Designing a minibinder against YtxJ

The binder covers a mostly helical surface of YtxJ, a bacillithiol system redox-active protein from Bacteroidota. This surface joins a helix bearing nonpolar, polar and charged side chains to a loop and the start of another helix.

The target sequence, which may be one domain of the protein: MINWIPFNSVEQIHEIQERSKEVPCLIFKHSTSCSISALAKHRLENYWDLDDTQVEVYFLDLLRHRPISNQIAEDYGVWHESPQILLIRDGKCVYHSSHLDITVHNIKEHLEVPMDS

The starting binder, 67 residues in three helices: SREAFQAFLSLFAAYVEEMSYEQLQALLHKIRREYEQAVARGENEEYIREYEAMMILTERFIERYEQ

Predicted starting complex, target first:
């Protein structure tokens, strides 16, 4: 079960960046006017097996908060897409995907990436 | 559940309904690869069924162009 944290203010952009130094933060961009956004949300919720100690999940409503999405795209250097996830670790976007690539497996894979190579 | 799977099918059908022939072909290639990987990882049956359904539906939309 996903504990969605509402992402509804510009001030949360910095808060998420700082929080990501303690626990990975996932930003999910969603538009209710888009069937693929609903599909992505459904697939995440149906197969979700992570808890908030492993990742904190933020819900960004694109119809209400497009300026926040635009600032995130600029700050992290990731072109805006809908739907889209951005995985933030240590203040950096380490993984992003969109549409059908938004899966629990892909998220978990990038939570498990070793930092050395 | 059966309701979750029905919702999935409806959402996916709406997604592919507007796709071009070229987009559907690229999508099918991608879905087949993801299906093989999901099977290899031993994903649960409901998850595997979603990929099977996506392949079938995408193939049917492609066939409408090729007739």
């Amino acid at each position: 079960m996903i504990n969605w944290i509402p992402f509804n203010s510009v001030e949360q952009i910095h808060e998420i960046q700082e929080r990501s130094k303690e626990v990975p933060c996932l930003i999910f961009k969603h538009s209710t006017s888009c069937s693929i956004s609903a599909l992505a949300k459904h697939r995440l919720e149906n197969y979700w097996d992570l808890d908030d100690t492993q990742v904190e999940v933020y819900f960004l409503d694109l119809l209400r908060h497009r300026p926040i999405s635009n600032q995130i795209a600029e700050d992290y250097g990731v072109w805006h897409e809908s739907p889209q996830i951005l995985l933030i670790r240590d203040g950096k976007c380490v993984y992003h995907s969109s549409h059908l690539d938004i899966t629990v497996h892909n998220i978990k894979e990038h939570l498990e990436v070793p930092m050395d190579s | 559940s059966r309701e979750a799977f029905q919702a999935f099918l409806s959402l996916f059908a709406a997604y592919v309904e507007e796709m071009s022939y070229e987009q559907l072909q690229a999508l099918l290639h991608k879905i087949r690869r993801e299906y093989e990987q999901a099977v290899a990882r031993g994903e649960n049956e409901e998850y595997i069924r979603e990929y099977e359904a996506m392949m079938i539906l995408t193939e049917r939309f492609i066939e409408r162009y090729e007739q």

Every structure and outcome here is a model's prediction, with no experiment behind it. Each variant makes one substitution in the best design so far and is compared with it. A substitution is carried forward only where stated.

What does Phe8→Tyr do in the binder's first helix, where phenylalanine lies against the target's Leu39 and Arg43?

Prediction: It is harmful. Tyrosine also reaches the target's His42, but the salt bridge from binder Glu50 to target Arg43 disappears. The added hydroxyl may disturb that arginine.

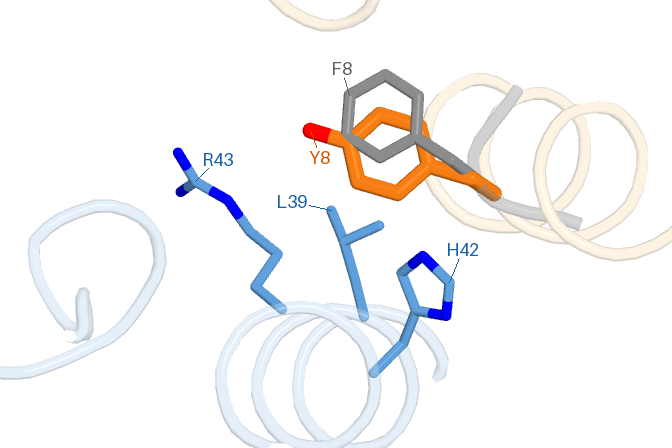
Phe8→Tyr by the target's Leu39, His42 and Arg43, with the old side chain gray, the new one orange and target residues blue. In every panel, a dashed line is a polar contact in that particular model; the text counts only contacts that most of the models share.

In the third helix, Glu46 hydrogen-bonds to the target's Asn46. How does Glu46→Leu fare?

Prediction: The variant scores below the starting design. Leucine rests on the target's Tyr47 but cannot make the side-chain hydrogen bond, and the binder's Tyr47 and Tyr51 lose hydrogen bonds too. Polar contacts seem to matter here.

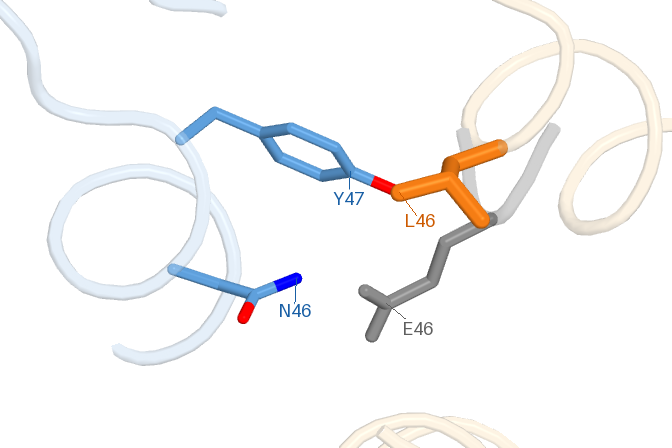
Glu46→Leu with the target's Asn46 and Tyr47.

What about Ala4→Met, where the first helix makes a backbone hydrogen bond with the target's His42?

Prediction: It is harmless. The bond remains and methionine adds packing against the target's His42 and Asn46, with no evident benefit.

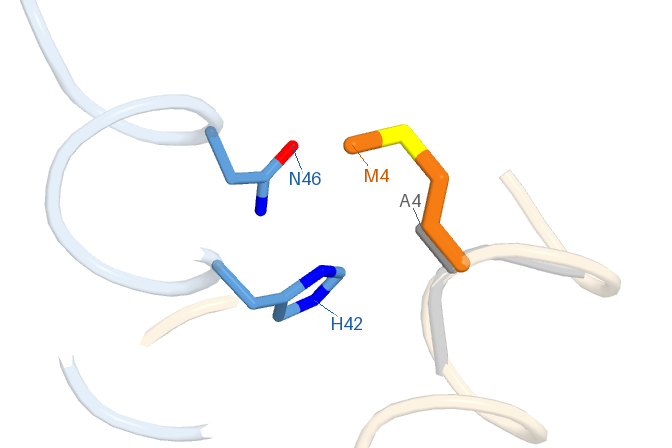
Ala4→Met with the target's His42 and Asn46.

Asn44, in the loop before the binder's third helix, only grazes the target's Tyr47. What follows from Asn44→Tyr?

Prediction: The modelled interface deteriorates sharply. Tyrosine finds no lasting partner, binder Phe12 leaves target Leu39, and binder Glu46 and Tyr51 lose their hydrogen bonds. Asparagine may help shape the loop that positions the helix.

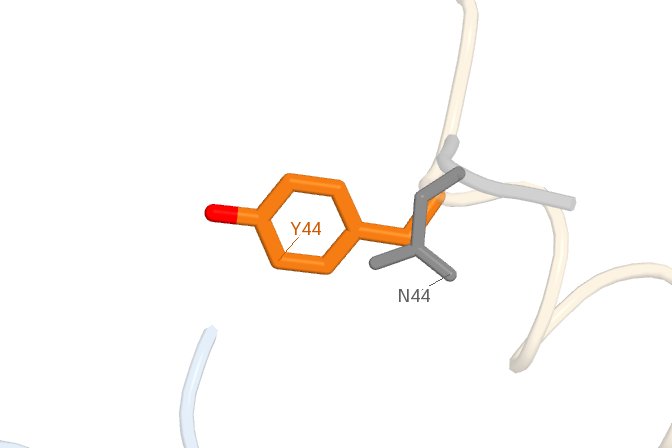
Asn44→Tyr, with the old binder laid onto the new pose and no target residue near enough to draw.

Next door, the binder's Glu43 just brushes the target's His105. What does Glu43→Arg do?

Prediction: It is helpful, and is carried forward. The new arginine and binder Tyr47 settle against His105, while binder Arg41 lets go of it. A positive charge probably also suits the nearby target Glu109.

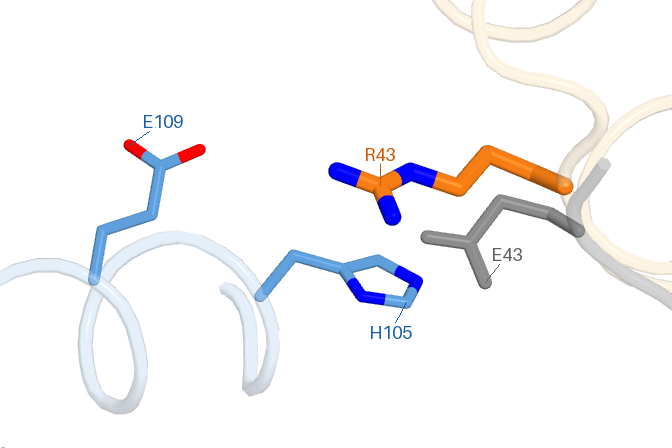
Glu43→Arg with the target's His105 and Glu109.

Does Ser10→Arg matter, at a first-helix position with no stable contact with the target?

Prediction: The variant scores level with the best design so far. Arginine finds no consistent partner either, and presumably faces solvent.

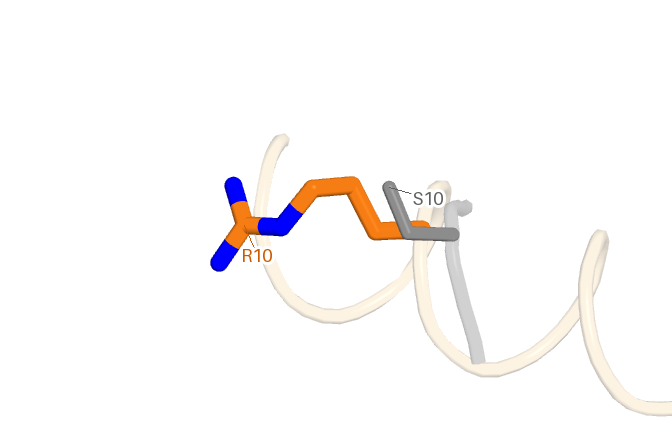
Ser10→Arg, with no target residue near enough to draw.

The binder's Tyr15 lies on the target's Ile36 and makes a backbone hydrogen bond with its Ser35. What comes of Tyr15→Trp?

Prediction: The substitution is harmless. Tryptophan keeps these contacts and extends to the target's Leu100, so this nonpolar patch appears to accept either ring.

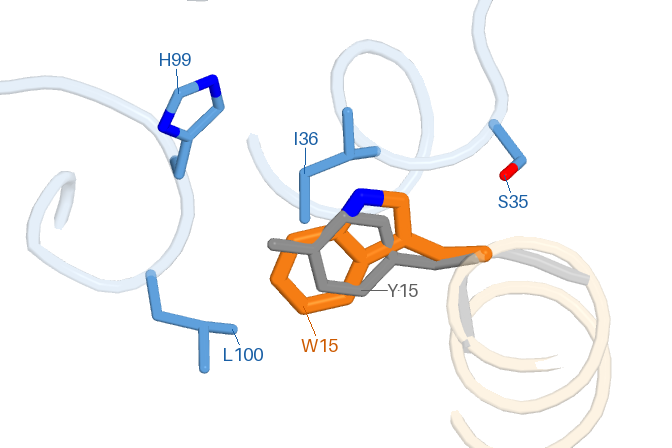
Tyr15→Trp with the target's Ser35, Ile36, His99 and Leu100.

In the second helix, Lys30 forms a salt bridge with the target's Asp101. How does Lys30→Arg compare?

Prediction: This is a poorer predicted binder. The bridge survives, although binder Tyr15 loses its bond with target Ser35. The contacts offer no clear explanation.

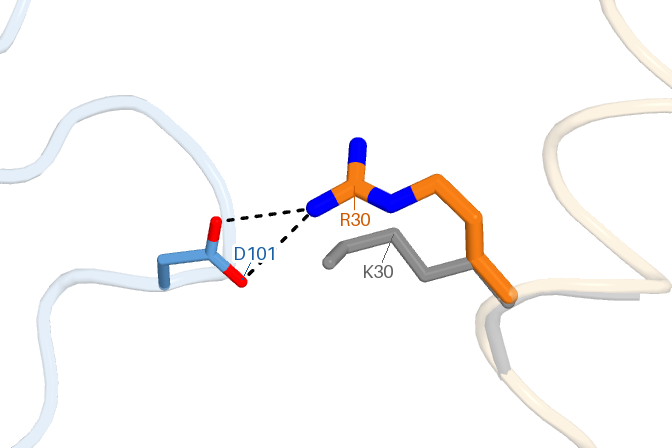
Lys30→Arg with the target's Asp101.

What happens with Arg43→Lys, where the binder's arginine leans on the target's His105?

Prediction: It scores far below the best design so far. Lysine touches and even hydrogen-bonds to His105, but the binder's Tyr15 and Tyr47 lose their backbone hydrogen bonds with the target. Positive charge alone seems insufficient, and arginine's flat guanidinium group may fit the histidine ring better.

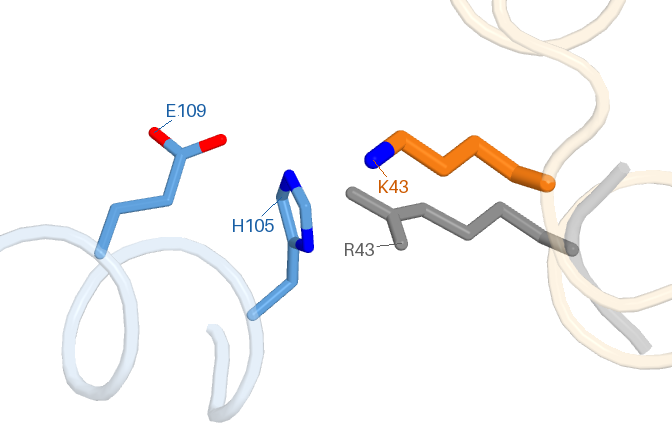
Arg43→Lys with the target's His105 and Glu109.

Leu11, in the first helix, sits against the target's Ala38 and Leu39. What is the effect of Leu11→Val?

Prediction: It is very harmful, and the binder can no longer be placed reliably on the target. Valine may be too short to cover this patch, and it is less suited to a helix.

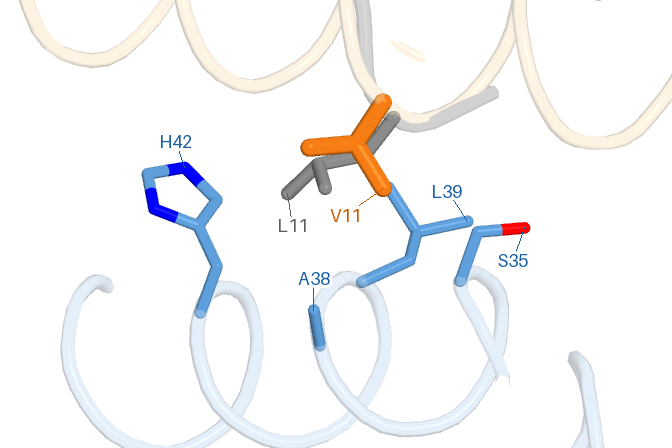
Leu11→Val with the target's Ser35, Ala38, Leu39 and His42.

With arginine now at binder position 43, what does Phe8→Tyr do to the ring lying on the target's Leu39 and Arg43?

Prediction: The modelled interface deteriorates greatly. Tyrosine again reaches target His42, and binder Glu50 again loses its salt bridge. Binder Ala4 also loses its bond with His42. The site seems to prefer a wholly nonpolar ring.

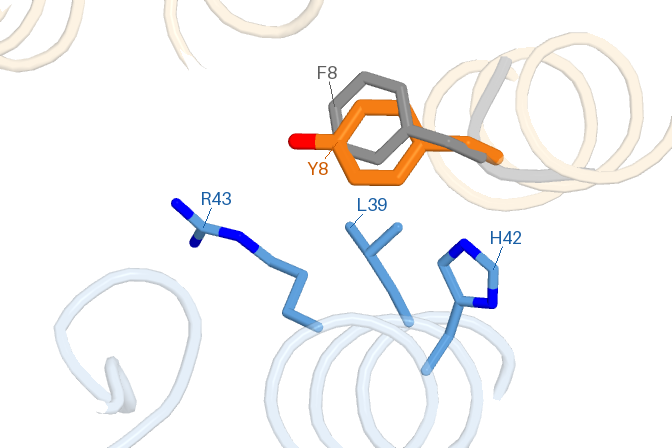
Phe8→Tyr with the target's Leu39, His42 and Arg43.

The binder's Tyr47, in the third helix, touches the target's Tyr47 and His105 and makes a backbone hydrogen bond with the former. How does Tyr47→Trp fare?

Prediction: The variant is a much poorer predicted binder. Tryptophan keeps the packing and adds the target's Thr103, but the hydrogen bond goes. The larger ring may fit awkwardly, and it lacks tyrosine's hydroxyl.

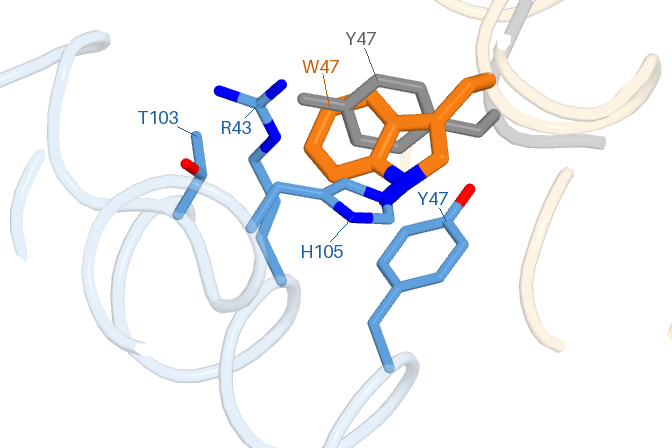
Tyr47→Trp with the target's Arg43, Tyr47, Thr103 and His105.

One turn along, the binder's Tyr51 hydrogen-bonds to the target's Arg43. What does Tyr51→Arg bring?

Prediction: It is severely harmful, leaving no trustworthy model of the complex. A plausible cause is repulsion between the new arginine and the target's.

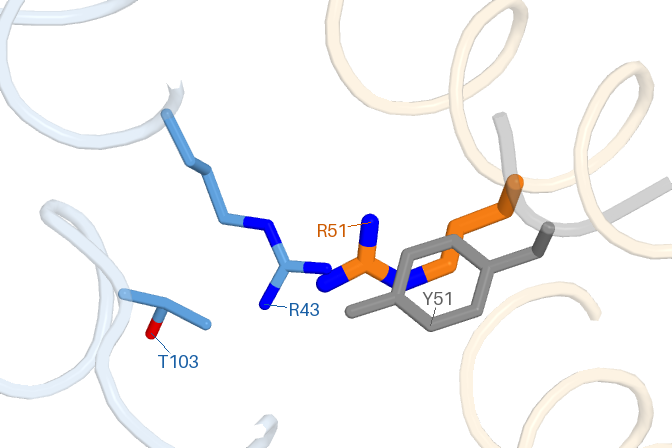
Tyr51→Arg with the target's Arg43 and Thr103.

Ala7, in the first helix, hardly reaches the target's His42. What about Ala7→Lys?

Prediction: The modelled interface improves, and the lysine is kept. It lies against His42, probably because its long side chain spans a gap that alanine leaves open.

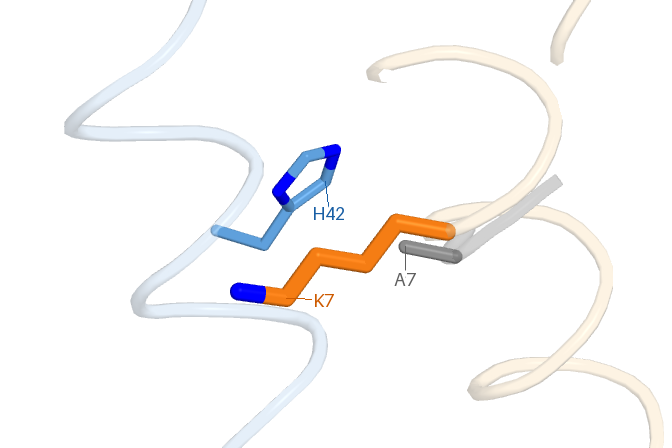
Ala7→Lys with the target's His42.

What does Tyr47→Ile do, given the binder tyrosine's contacts with the target's Tyr47 and His105 and its backbone hydrogen bond?

Prediction: It scores far below the best design so far. Isoleucine touches both residues, but the hydrogen bond is lost, as are those of binder Tyr15, Glu46 and Tyr51. Taken with tryptophan, this suggests that tyrosine's shape and hydroxyl matter more than nonpolar bulk.

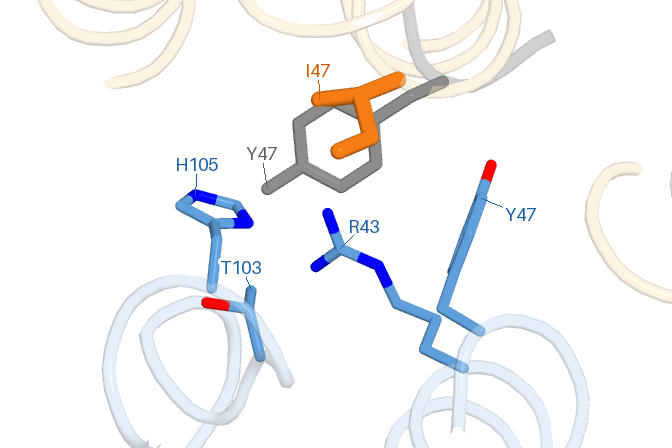
Tyr47→Ile with the target's Arg43, Tyr47, Thr103 and His105.

The binder's Arg43 now forms a salt bridge with the target's Glu109 while resting on His105. How does Arg43→Lys fare in this setting?

Prediction: It is again very harmful. Lysine stays on His105 but misses Glu109, suggesting that arginine's reach and broad tip let it engage both.

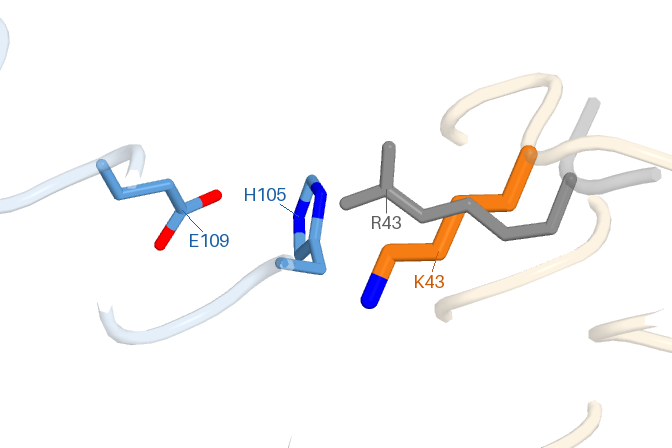
Arg43→Lys with the target's His105 and Glu109.

What follows from Leu11→Asn, where the binder's leucine now covers the target's Ala38, Leu39 and His42?

Prediction: The result is a poorer predicted binder. Asparagine trades those partners for contact and a backbone hydrogen bond with target Ser35. Binder Ala4 and Lys7 leave His42, and the salt bridge from binder Arg43 breaks. As with valine, leucine's nonpolar reach seems hard to replace.

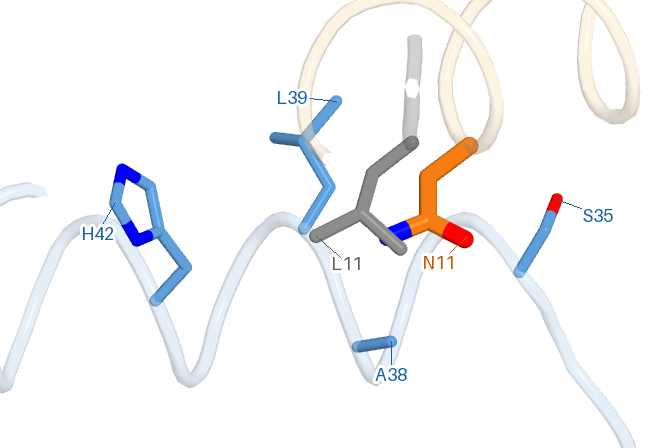
Leu11→Asn with the target's Ser35, Ala38, Leu39 and His42.

The binder's Lys7 rests on the target's His42. Does Lys7→Met change anything?

Prediction: It is harmless, and lysine stays. Methionine makes the same contact, which suggests that length counts here more than charge.

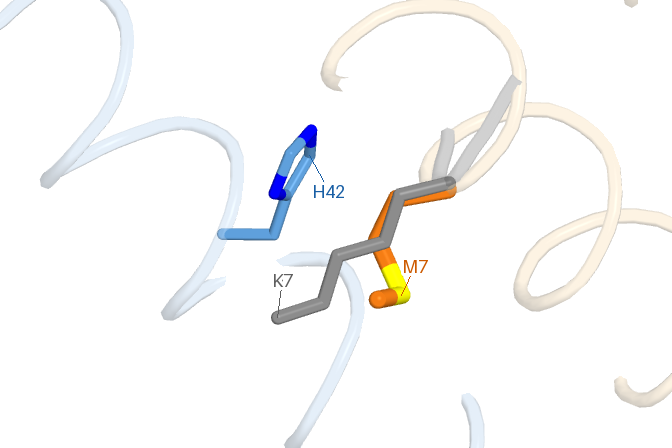
Lys7→Met with the target's His42.

In the second helix, Glu34 sits near the target's Asp101, which is also negative. What does Glu34→Leu do?

Prediction: The variant scores above the best design so far and is kept. Leucine meets the target's Leu100, probably replacing repulsion with nonpolar packing. Binder Arg43 gains a hydrogen bond to target His105, and binder Tyr47 touches target Thr103 and bonds to the backbone of Val104, though binder Tyr15 loses its bond with target Ser35.

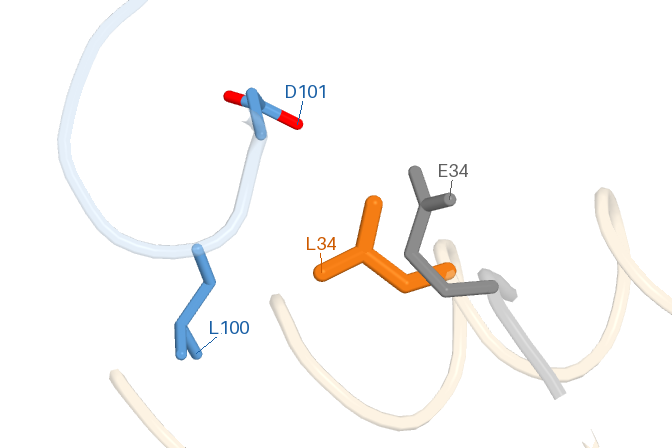
Glu34→Leu with the target's Leu100 and Asp101.

The best design overall combines Ala7→Lys, Glu34→Leu and Glu43→Arg. It is a far better predicted binder than the starting design, and its interface is modelled with confidence.

Its sequence: SREAFQKFLSLFAAYVEEMSYEQLQALLHKIRRLYEQAVARGRNEEYIREYEAMMILTERFIERYEQ

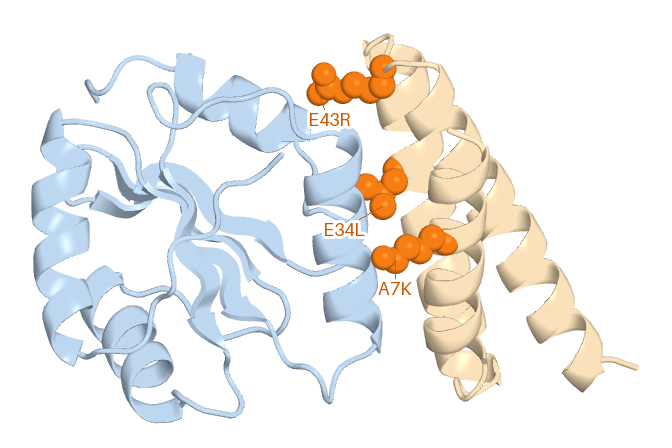
The whole final complex, with the target pale blue, the binder pale orange and side chains that differ from the start as orange spheres.

What does this target want from a binder? Along the target's Ala38, Leu39 and His42, the predictions favor phenylalanine at binder position 8, leucine at 11, and a long side chain such as lysine or methionine at 7. Tyrosine or tryptophan at 15 covers the target's Ile36. Binder Phe12 and Met54 add nonpolar packing, though neither was varied.

Around the target's Leu100 and Asp101, they favor leucine at binder position 34 and lysine at 30. At the target's His105 and Glu109, they favor arginine at 43, with asparagine retained beside it at 44. The third helix does best with Glu46, Tyr47 and Tyr51, alongside the unvaried Glu50, facing the target's Arg43 and Tyr47.

The predictions argue against placing like charges near the target's Arg43 or Asp101, adding a hydroxyl at binder position 8, or shortening the side chain at 11. They also discourage seemingly mild swaps at binder positions 30, 43 and 47, where related side chains score below the ones they replace.